# A VHH against a putative pre-16S rRNA nuclease: interface notes

## The target and its site

The target was a putative pre-16S rRNA nuclease from Myxococcota, possibly one domain of it. Nucleases of this kind help trim ribosomal RNA to its mature length. Everything below, structures and outcomes alike, was predicted by computation; nothing was measured in an assay.

Target sequence: MRRLGIDHGERRVGLALSDETGTFAHPFETWDRKDPKQLVARIAELVEREEVGEIVVGLPLHLDGREGASARRARKLAEALRERTGRPVILWDERLSSLAAERALREGGVKAKDQKGLVDRVAAALLLSSYLDSRQEP

The site combined a strand (A25, H26, P27, F28, E29, with L17 beside it), helices lined with small and greasy residues (A104, L105, L118, V122, A125, L126), and a loop around G108 to K111. Charge sat at its margins, on target residues R2, E29, K113, D114 and R121.

The binder was a nanobody, numbered here sequentially along its chain.

Starting binder sequence: QVQLVESGGGLVQAGGSLRLSCAASRSDLNLFIMGWYRQAPGKQRELVADINSFGKPNYADSVKGRFTIARDNAKNTAYLQMNSLKPEDTAVYYCNAIFFRRGLEVLWGQGTQVTVSS

Folding the sequences together gives this model.
């Protein structure tokens, strides 16, 4: 089944889609964050158009595992998406995916000014890749 | 080793067109994003356009409506069609690719010169 990964940041939302078999995650789009209701509606439209079977929402915990405002927003988004789409919605730890995306882009010579929007899509793809890999482990 | 090779640059009169190509040396890589950046003399390198594996492009405001990016996933090749060229588009154009193997990797091409005369 195709899966959607969501990196829900303060200003931007990074999106990733898997292939139809759910094997490889790919960066898709970056959206400017609007109010939560508009965001949920826009994601629901994407879910129908791309025939998404499962949604993965990043859970941005602090490195020590504590939840802050961002993690609470991610949980609210997940609940709203479950209600609106009727699809399974998984909260998945993104603490390392976001850091890995920023580090790799910086070390690969992509300057900070050019990372805006790009890093969000890439982080969503790493988040979704991490989830997909966990489903395939023996 | 994986390499990116740009081609298609050159000298063109203002109002003209050029088409750049960027090919990865391996077609079996799963490239997340391919993109074009440019660096004019005395300026910082800037994003021109990128494109994801679904064919969804992203453009800098300065080139919207004039430049078109496309990719051929089977060949791991990206194309930049540059129309209505202006002297301000004069720069070295660099291709890059972002992909995942065991970690996230970024590759850059050597660059191709585009010169637009008035």
């Amino acid at each position: 089944m195709r899966r959607l990964g969501i990196d829900h940041g303060e200003r931007r939302v990074g999106l990733a889609l898997s292939d139809e078999t759910g094997t490889f995650a790919h960066p898709f789009e970056t959206w400017d964050r609007k109010d939560p209701k508009q965001l949920v509606a826009r994601i629901a439209e994407l879910v129908e158009r791309e025939e998404v079977g499962e949604i993965v929402v990043g859970l941005p915990l602090h490195l020590d595992g504590r939840e802050g405002a961002s993690a609470r927003r991610a949980r609210k988004l997940a609940e709203a998406l479950r209600e609106r789409t009727g699809r399974p919605v998984i909260l998945w730890d993104e603490r390392l995916s976001s850091l890995a995306a920023e580090r790799a882009l910086r070390e690969g010579g992509v300057k900070a000014k050019d990372q805006k929007g790009l890093v969000d899509r890439v982080a969503a793809a790493l988040l979704l890749s991490s989830y997909l890999d966990s489903r395939q482990e023996p | 080793q994986v390499q990116l090779v740009e081609s298609g640059g050159g000298l063109v009169q203002a109002g003209g067109s050029l088409r750049l190509s960027c090919a990865a040396s391996r077609s079996d890589l799963n490239l997340f994003i391919m993109g074009w950046y440019r660096q004019a003399p005395g300026k910082q390198r800037e994003l021109v356009a990128d494109i994801n594996s679904f064919g969804k492009p992203n453009y800098a405001d300065s080139v919207k409506g004039r430049f078109t990016i496309a990719r051929d996933n089977a060949k791991n090749t990206a194309y930049l069609q540059m129309n209505s060229l202006k002297p301000e588009d004069t720069a070295v154009y660099y291709c890059n690719a972002i992909f995942f193997r065991r970690g996230l990797e970024v590759l850059w091409g050597q660059g191709t010169q585009v010169t637009v005369s008035s």

This was the first reference. Each candidate was compared with the current reference and replaced it only if computed to be favorable.

## CDR3 on the helices

The first candidate was L104->W. In the reference, binder L104 sat in CDR3 against target A104, V122 and L126. The replacement was computed to be unfavorable, by a plain margin. W104 reached P27 and A125 but lost A104, while binder I98 lost L105. The larger ring system probably fitted less well and disturbed its neighbors.

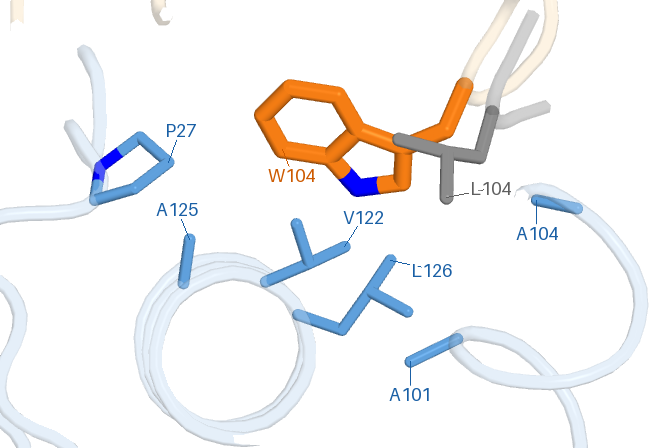
Close-up of L104->W, with the old side chain gray, the new one orange and target residues P27, A101, A104, V122, A125 and L126 blue. Only one of the repeated predictions is pictured each time, with dashes for its possible hydrogen bonds; some don't hold up in repeat predictions, and the text doesn't count them.

Next came F100->Y + V106->Y, also in CDR3. F100 had touched target L126, and V106 had packed against L105 and G108. Together they were plainly unfavorable by computation. Y100 gained S129 and a hydrogen bond to D133, but Y106 kept only G108, and framework contacts to K113 and D114 were lost. Bulk at 106 may have cost more than the new polar contact returned, though the pair was not separated.

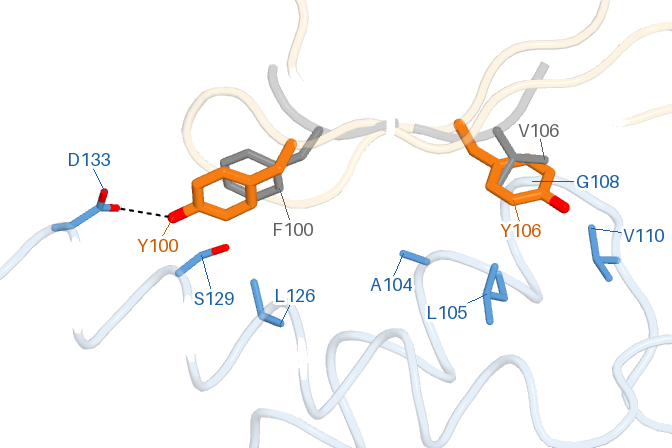
Close-up of F100->Y + V106->Y, with target residues A104, L105, G108, V110, L126, S129 and D133.

## CDR2 and CDR3 together

F54->K + V106->L changed both loops. CDR2 residue F54 had lain against target L17, H26 and F28; V106 was as before. This candidate was computed to be strongly unfavorable. K54 kept only F28, formed a salt bridge with target E50, and brought its positive charge close to target R2. L106 retained both of V106's contacts, so the lysine is the likelier culprit, but the two were never tested apart.

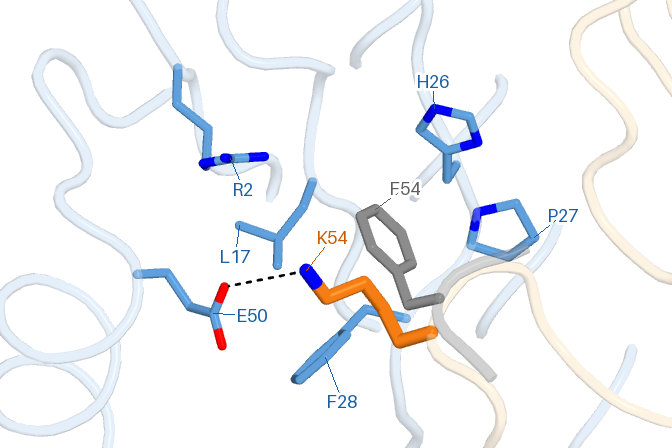
Close-up of F54->K, with target residues R2, L17, H26, P27, F28 and E50.

In D50->E + I98->G, CDR2 residue D50 had formed a salt bridge with target R121, and CDR3 residue I98 had packed on L105 and L118. The computed result was unfavorable by a large margin, and the model no longer placed the binder with confidence. Glutamate keeps the charge but is longer, whereas glycine has no side chain to fill the greasy contact; either could have contributed.

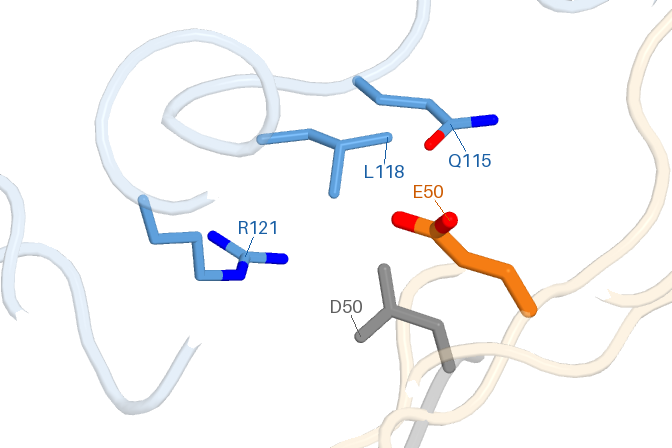
Close-up of D50->E, with target residues Q115, L118 and R121.

D50->W + L104->F altered the same salt bridge and the contact of L104 with target A104, V122 and L126. Again the candidate was computed to be strongly unfavorable, without a trustworthy placement. Tryptophan carries no charge to pair with R121, a probable part of the loss, but the share due to F104 is unknown.

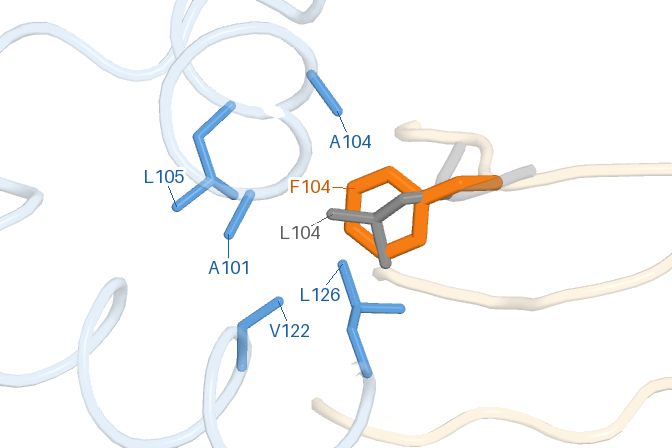
Close-up of L104->F, laid onto the earlier design's pose, with target residues A101, A104, L105, V122 and L126.

## CDR3 positions 106 and 98

V106->W tested position 106 alone, where valine had touched target L105 and G108. It was plainly unfavorable in the computation. W106 reached A104 and G108 but gave up L105; nearby, binder Y37 exchanged D114 for V110 and Q115, and the R45 backbone hydrogen bond to K113 disappeared. The side chain was probably too bulky for this spot.

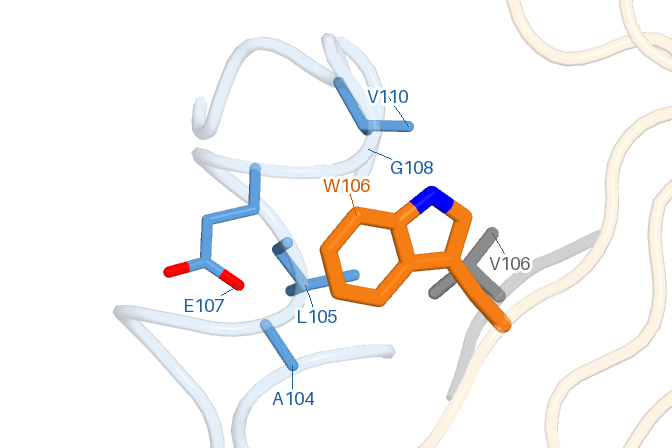
Close-up of V106->W, with target residues A104, L105, E107, G108 and V110.

I98->Y left the reference's contacts with target L105 and L118 to a larger aromatic residue. That replacement, too, was computed to be unfavorable, plainly but not drastically. Y98 kept both partners and added V110, yet binder F32 lost A125 and V106 lost L105. Extra size may have shifted the neighboring side chains.

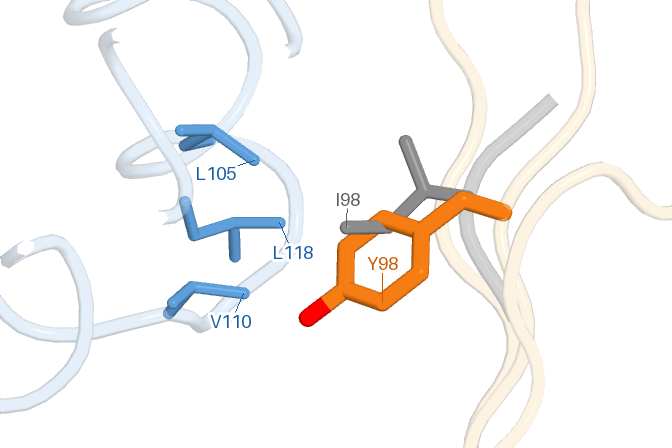
Close-up of I98->Y, with target residues L105, V110 and L118.

## CDR1 and CDR2 along the strand

I33->W replaced a CDR1 residue that had packed between target P27 and L118. The computation found it strongly unfavorable, and no reliable placement emerged. Tryptophan was probably too large for the room isoleucine had occupied.

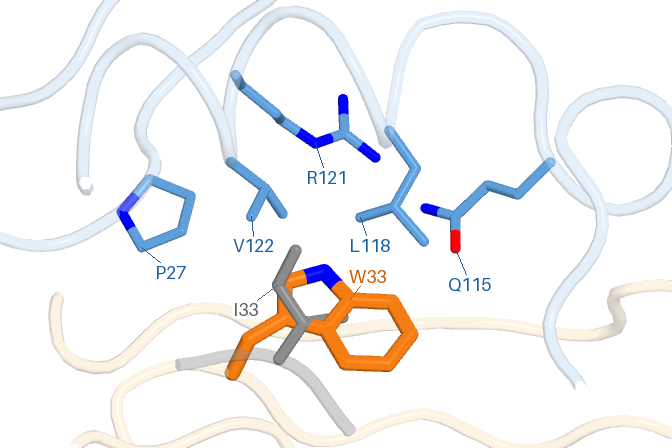
Close-up of I33->W, with target residues P27, Q115, L118, R121 and V122.

K56->I removed a CDR2 lysine that had formed a salt bridge with target E29. This candidate was computed to be favorable, by a plain margin, and became the reference. I56 packed against F28 and E29 instead. The greasy contact with F28 probably made up for the lost charge pair.

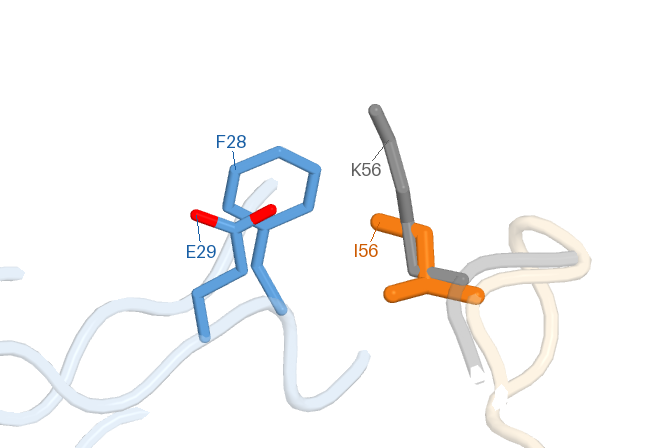
Close-up of K56->I, with target residues F28 and E29.

F54->H returned to the CDR2 phenylalanine resting on target L17, H26 and F28. Its computed effect was unfavorable, to a plain degree. H54 held on to H26 alone. A smaller, more polar ring probably suited this greasy patch less well.

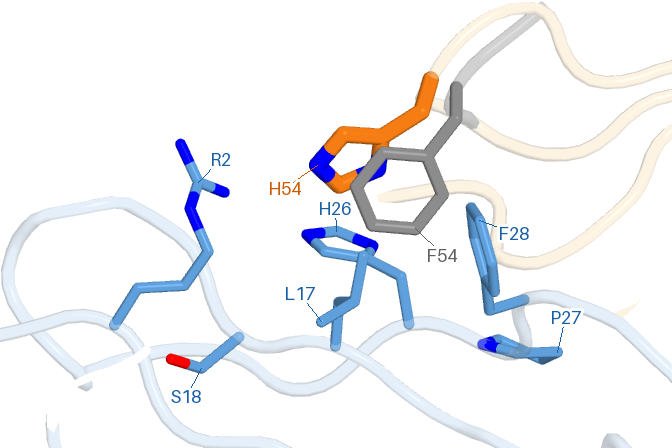
Close-up of F54->H, with target residues R2, L17, S18, H26, P27 and F28.

## Loop residues beside and within the contact

L29->I + F99->I changed one residue in CDR1 and one in CDR3, neither in steady contact with the target. The pair was computed to be plainly favorable and was carried forward as the reference. Neither isoleucine touched the target; binder F100 gained S129, while the R45 side chain lost a hydrogen bond to the backbone of G109. These contacts do not explain the gain, and the two replacements cannot be ranked.

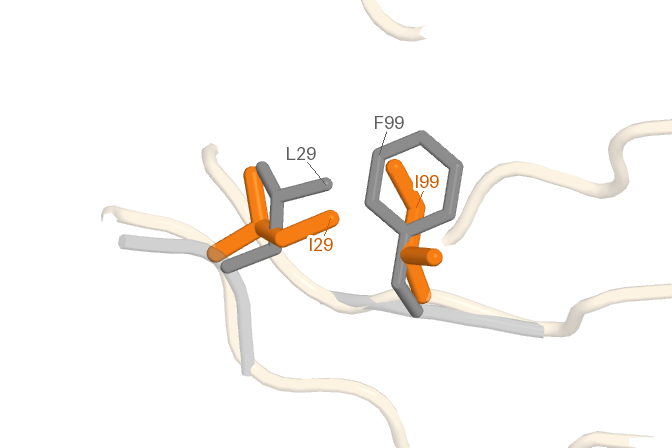
Close-up of L29->I + F99->I, with no target residue close enough to be drawn.

I98->F put a different aromatic residue where I98 had packed on target L105 and L118. By computation this was unfavorable, and strongly so. F98 kept those partners and added V122, but binder N30 lost hydrogen bonds to H26 and the backbone of A25, and I33 lost L118. As with tyrosine, the added bulk probably disturbed the surroundings.

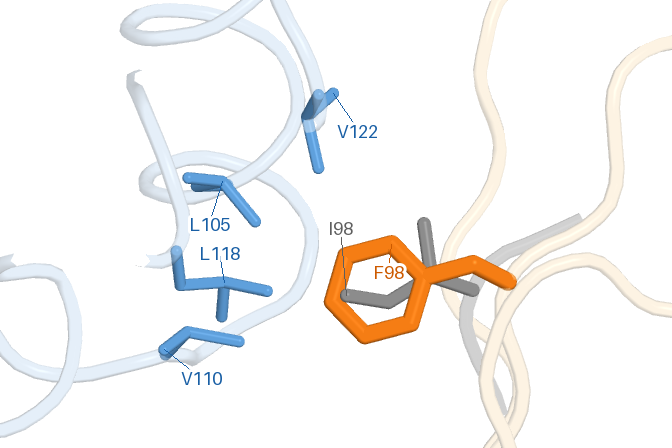
Close-up of I98->F, with target residues L105, V110, L118 and V122.

I33->S took the CDR1 isoleucine off target P27 and L118. The outcome was computed to be unfavorable, by a plain margin. S33 made no steady contact, and the salt bridge between binder D50 and target R121 was lost as well. Serine is probably too small and polar to replace the greasy packing.

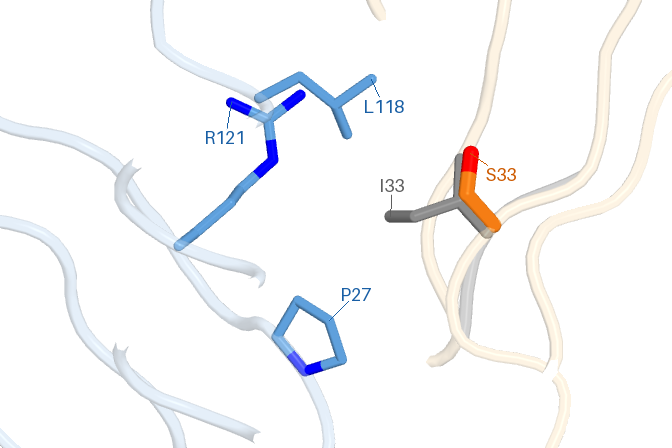
Close-up of I33->S, with target residues P27, L118 and R121.

F32->D + L104->K placed charges at two greasy positions: F32 had touched target P27 and A125, and L104 had touched A104, V122 and L126. The candidate was computed to be strongly unfavorable, with no dependable placement. Charged side chains are probably costly against such nonpolar neighbors, though the pair leaves their shares unresolved.

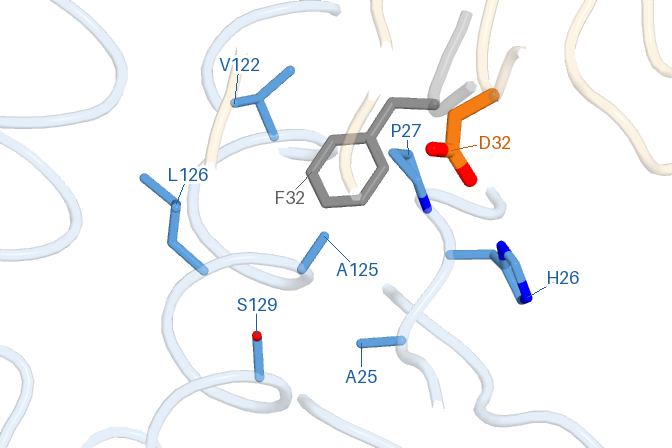
Close-up of F32->D, with target residues A25, H26, P27, V122, A125, L126 and S129.

V106->Q exchanged the CDR3 valine on target L105 and G108 for a longer, polar residue. Computation made it unfavorable by a large margin. Q106 only grazed A104 and L105, and binder Y37 moved from D114 to V110. A polar side chain probably gains little here.

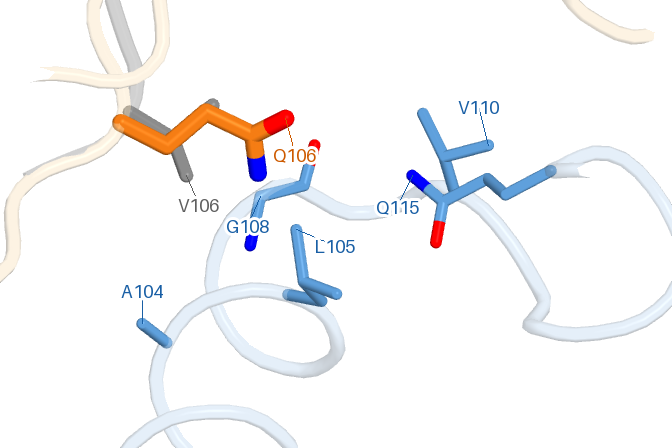
Close-up of V106->Q, with target residues A104, L105, G108, V110 and Q115.

## CDR1 and CDR2 around P27

F32->W enlarged the CDR1 aromatic residue on target P27 and A125. It was computed to be favorable, plainly so, and became the reference. W32 kept both partners, added L126, and formed a side-chain hydrogen bond to the backbone of A25. That wider contact probably outweighed smaller losses at binder N30, I33 and F54.

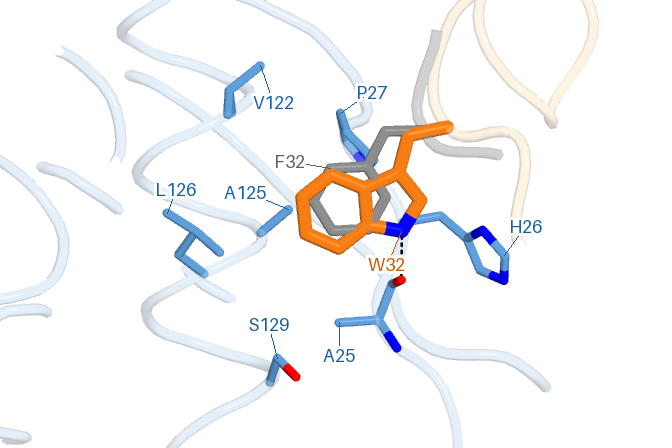
Close-up of F32->W, with target residues A25, H26, P27, V122, A125, L126 and S129.

W32->F + N52->L undid that change and also replaced CDR2 residue N52, whose side chain had hydrogen-bonded to the backbone of target P27 and F28. The result was computed to be strongly unfavorable. F32 still packed well, but L52 only touched P27. Position 32 alone had made a plain difference, so losing the asparagine's hydrogen bonds probably added to the harm.

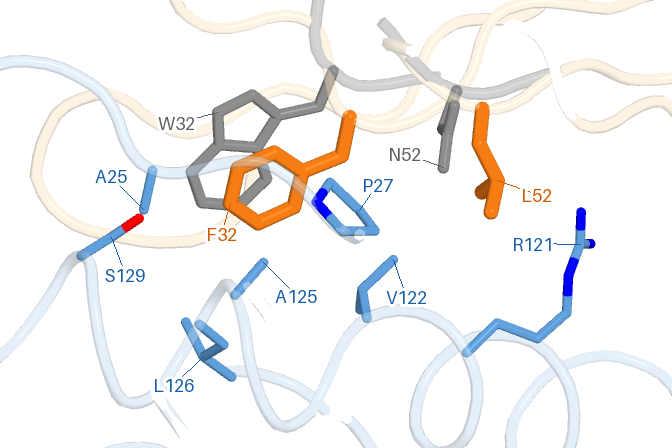
Close-up of W32->F + N52->L, with target residues A25, P27, R121, V122, A125, L126 and S129.

F54->Y + I56->V made two modest changes in CDR2, where F54 lay on target L17, H26 and F28, and I56 on F28 and E29. The pair was computed to be unfavorable, by a plain margin. Y54 kept its partners and added a hydrogen bond to the backbone of L17, while V56 lost F28. The smaller valine may be to blame, but the pair does not prove it.

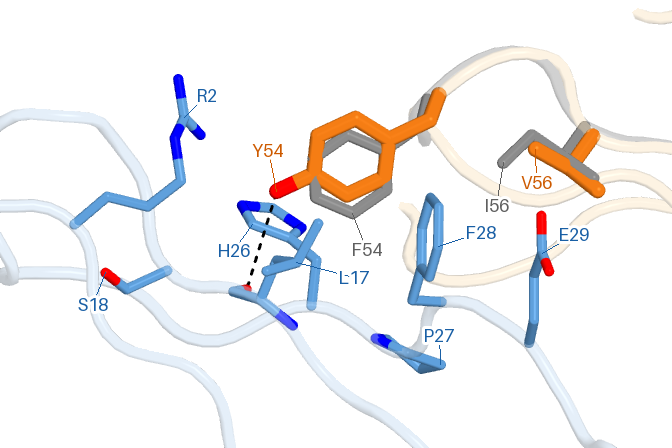
Close-up of F54->Y + I56->V, with target residues R2, L17, S18, H26, P27, F28 and E29.

## The final design

The best design was therefore the reference carrying K56->I, L29->I + F99->I, and F32->W. Overall, it was computed to be strongly favorable relative to the start, with a confidently predicted interface.

Final binder sequence: QVQLVESGGGLVQAGGSLRLSCAASRSDINLWIMGWYRQAPGKQRELVADINSFGIPNYADSVKGRFTIARDNAKNTAYLQMNSLKPEDTAVYYCNAIIFRRGLEVLWGQGTQVTVSS

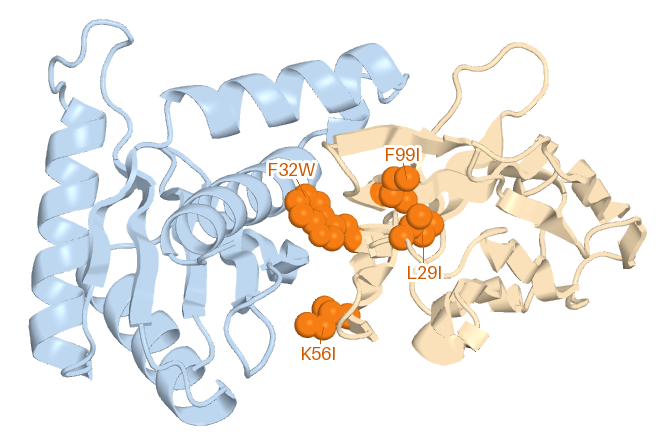
The whole final complex, with the target pale blue, the binder pale orange and the side chains that differ from the start shown as orange spheres.

## What this site wants from a binder

The predictions favor a greasy, closely fitted surface with a few well-placed polar contacts. In CDR1, position 32 favors a large aromatic residue, with tryptophan ahead of phenylalanine, while 33 favors isoleucine over both bulky tryptophan and small, polar serine. In CDR2, position 54 favors phenylalanine over histidine; lysine and tyrosine fared worse only in pairs. Position 56 favors isoleucine over lysine, with valine less certain.

In CDR3, the predictions favor isoleucine at 98 over larger aromatics, and leucine at 104 over tryptophan. Position 106 favors compact, greasy valine over tryptophan or glutamine; leucine there was never tested alone. D50, facing target R121, and N52, facing the strand backbone, look worth keeping, although both were changed only in pairs. The isoleucines at 29 and 99 are favored together, for reasons the contacts do not show. What to avoid is extra bulk where the fit is already close, and charge or polarity set against the greasy strand and helices.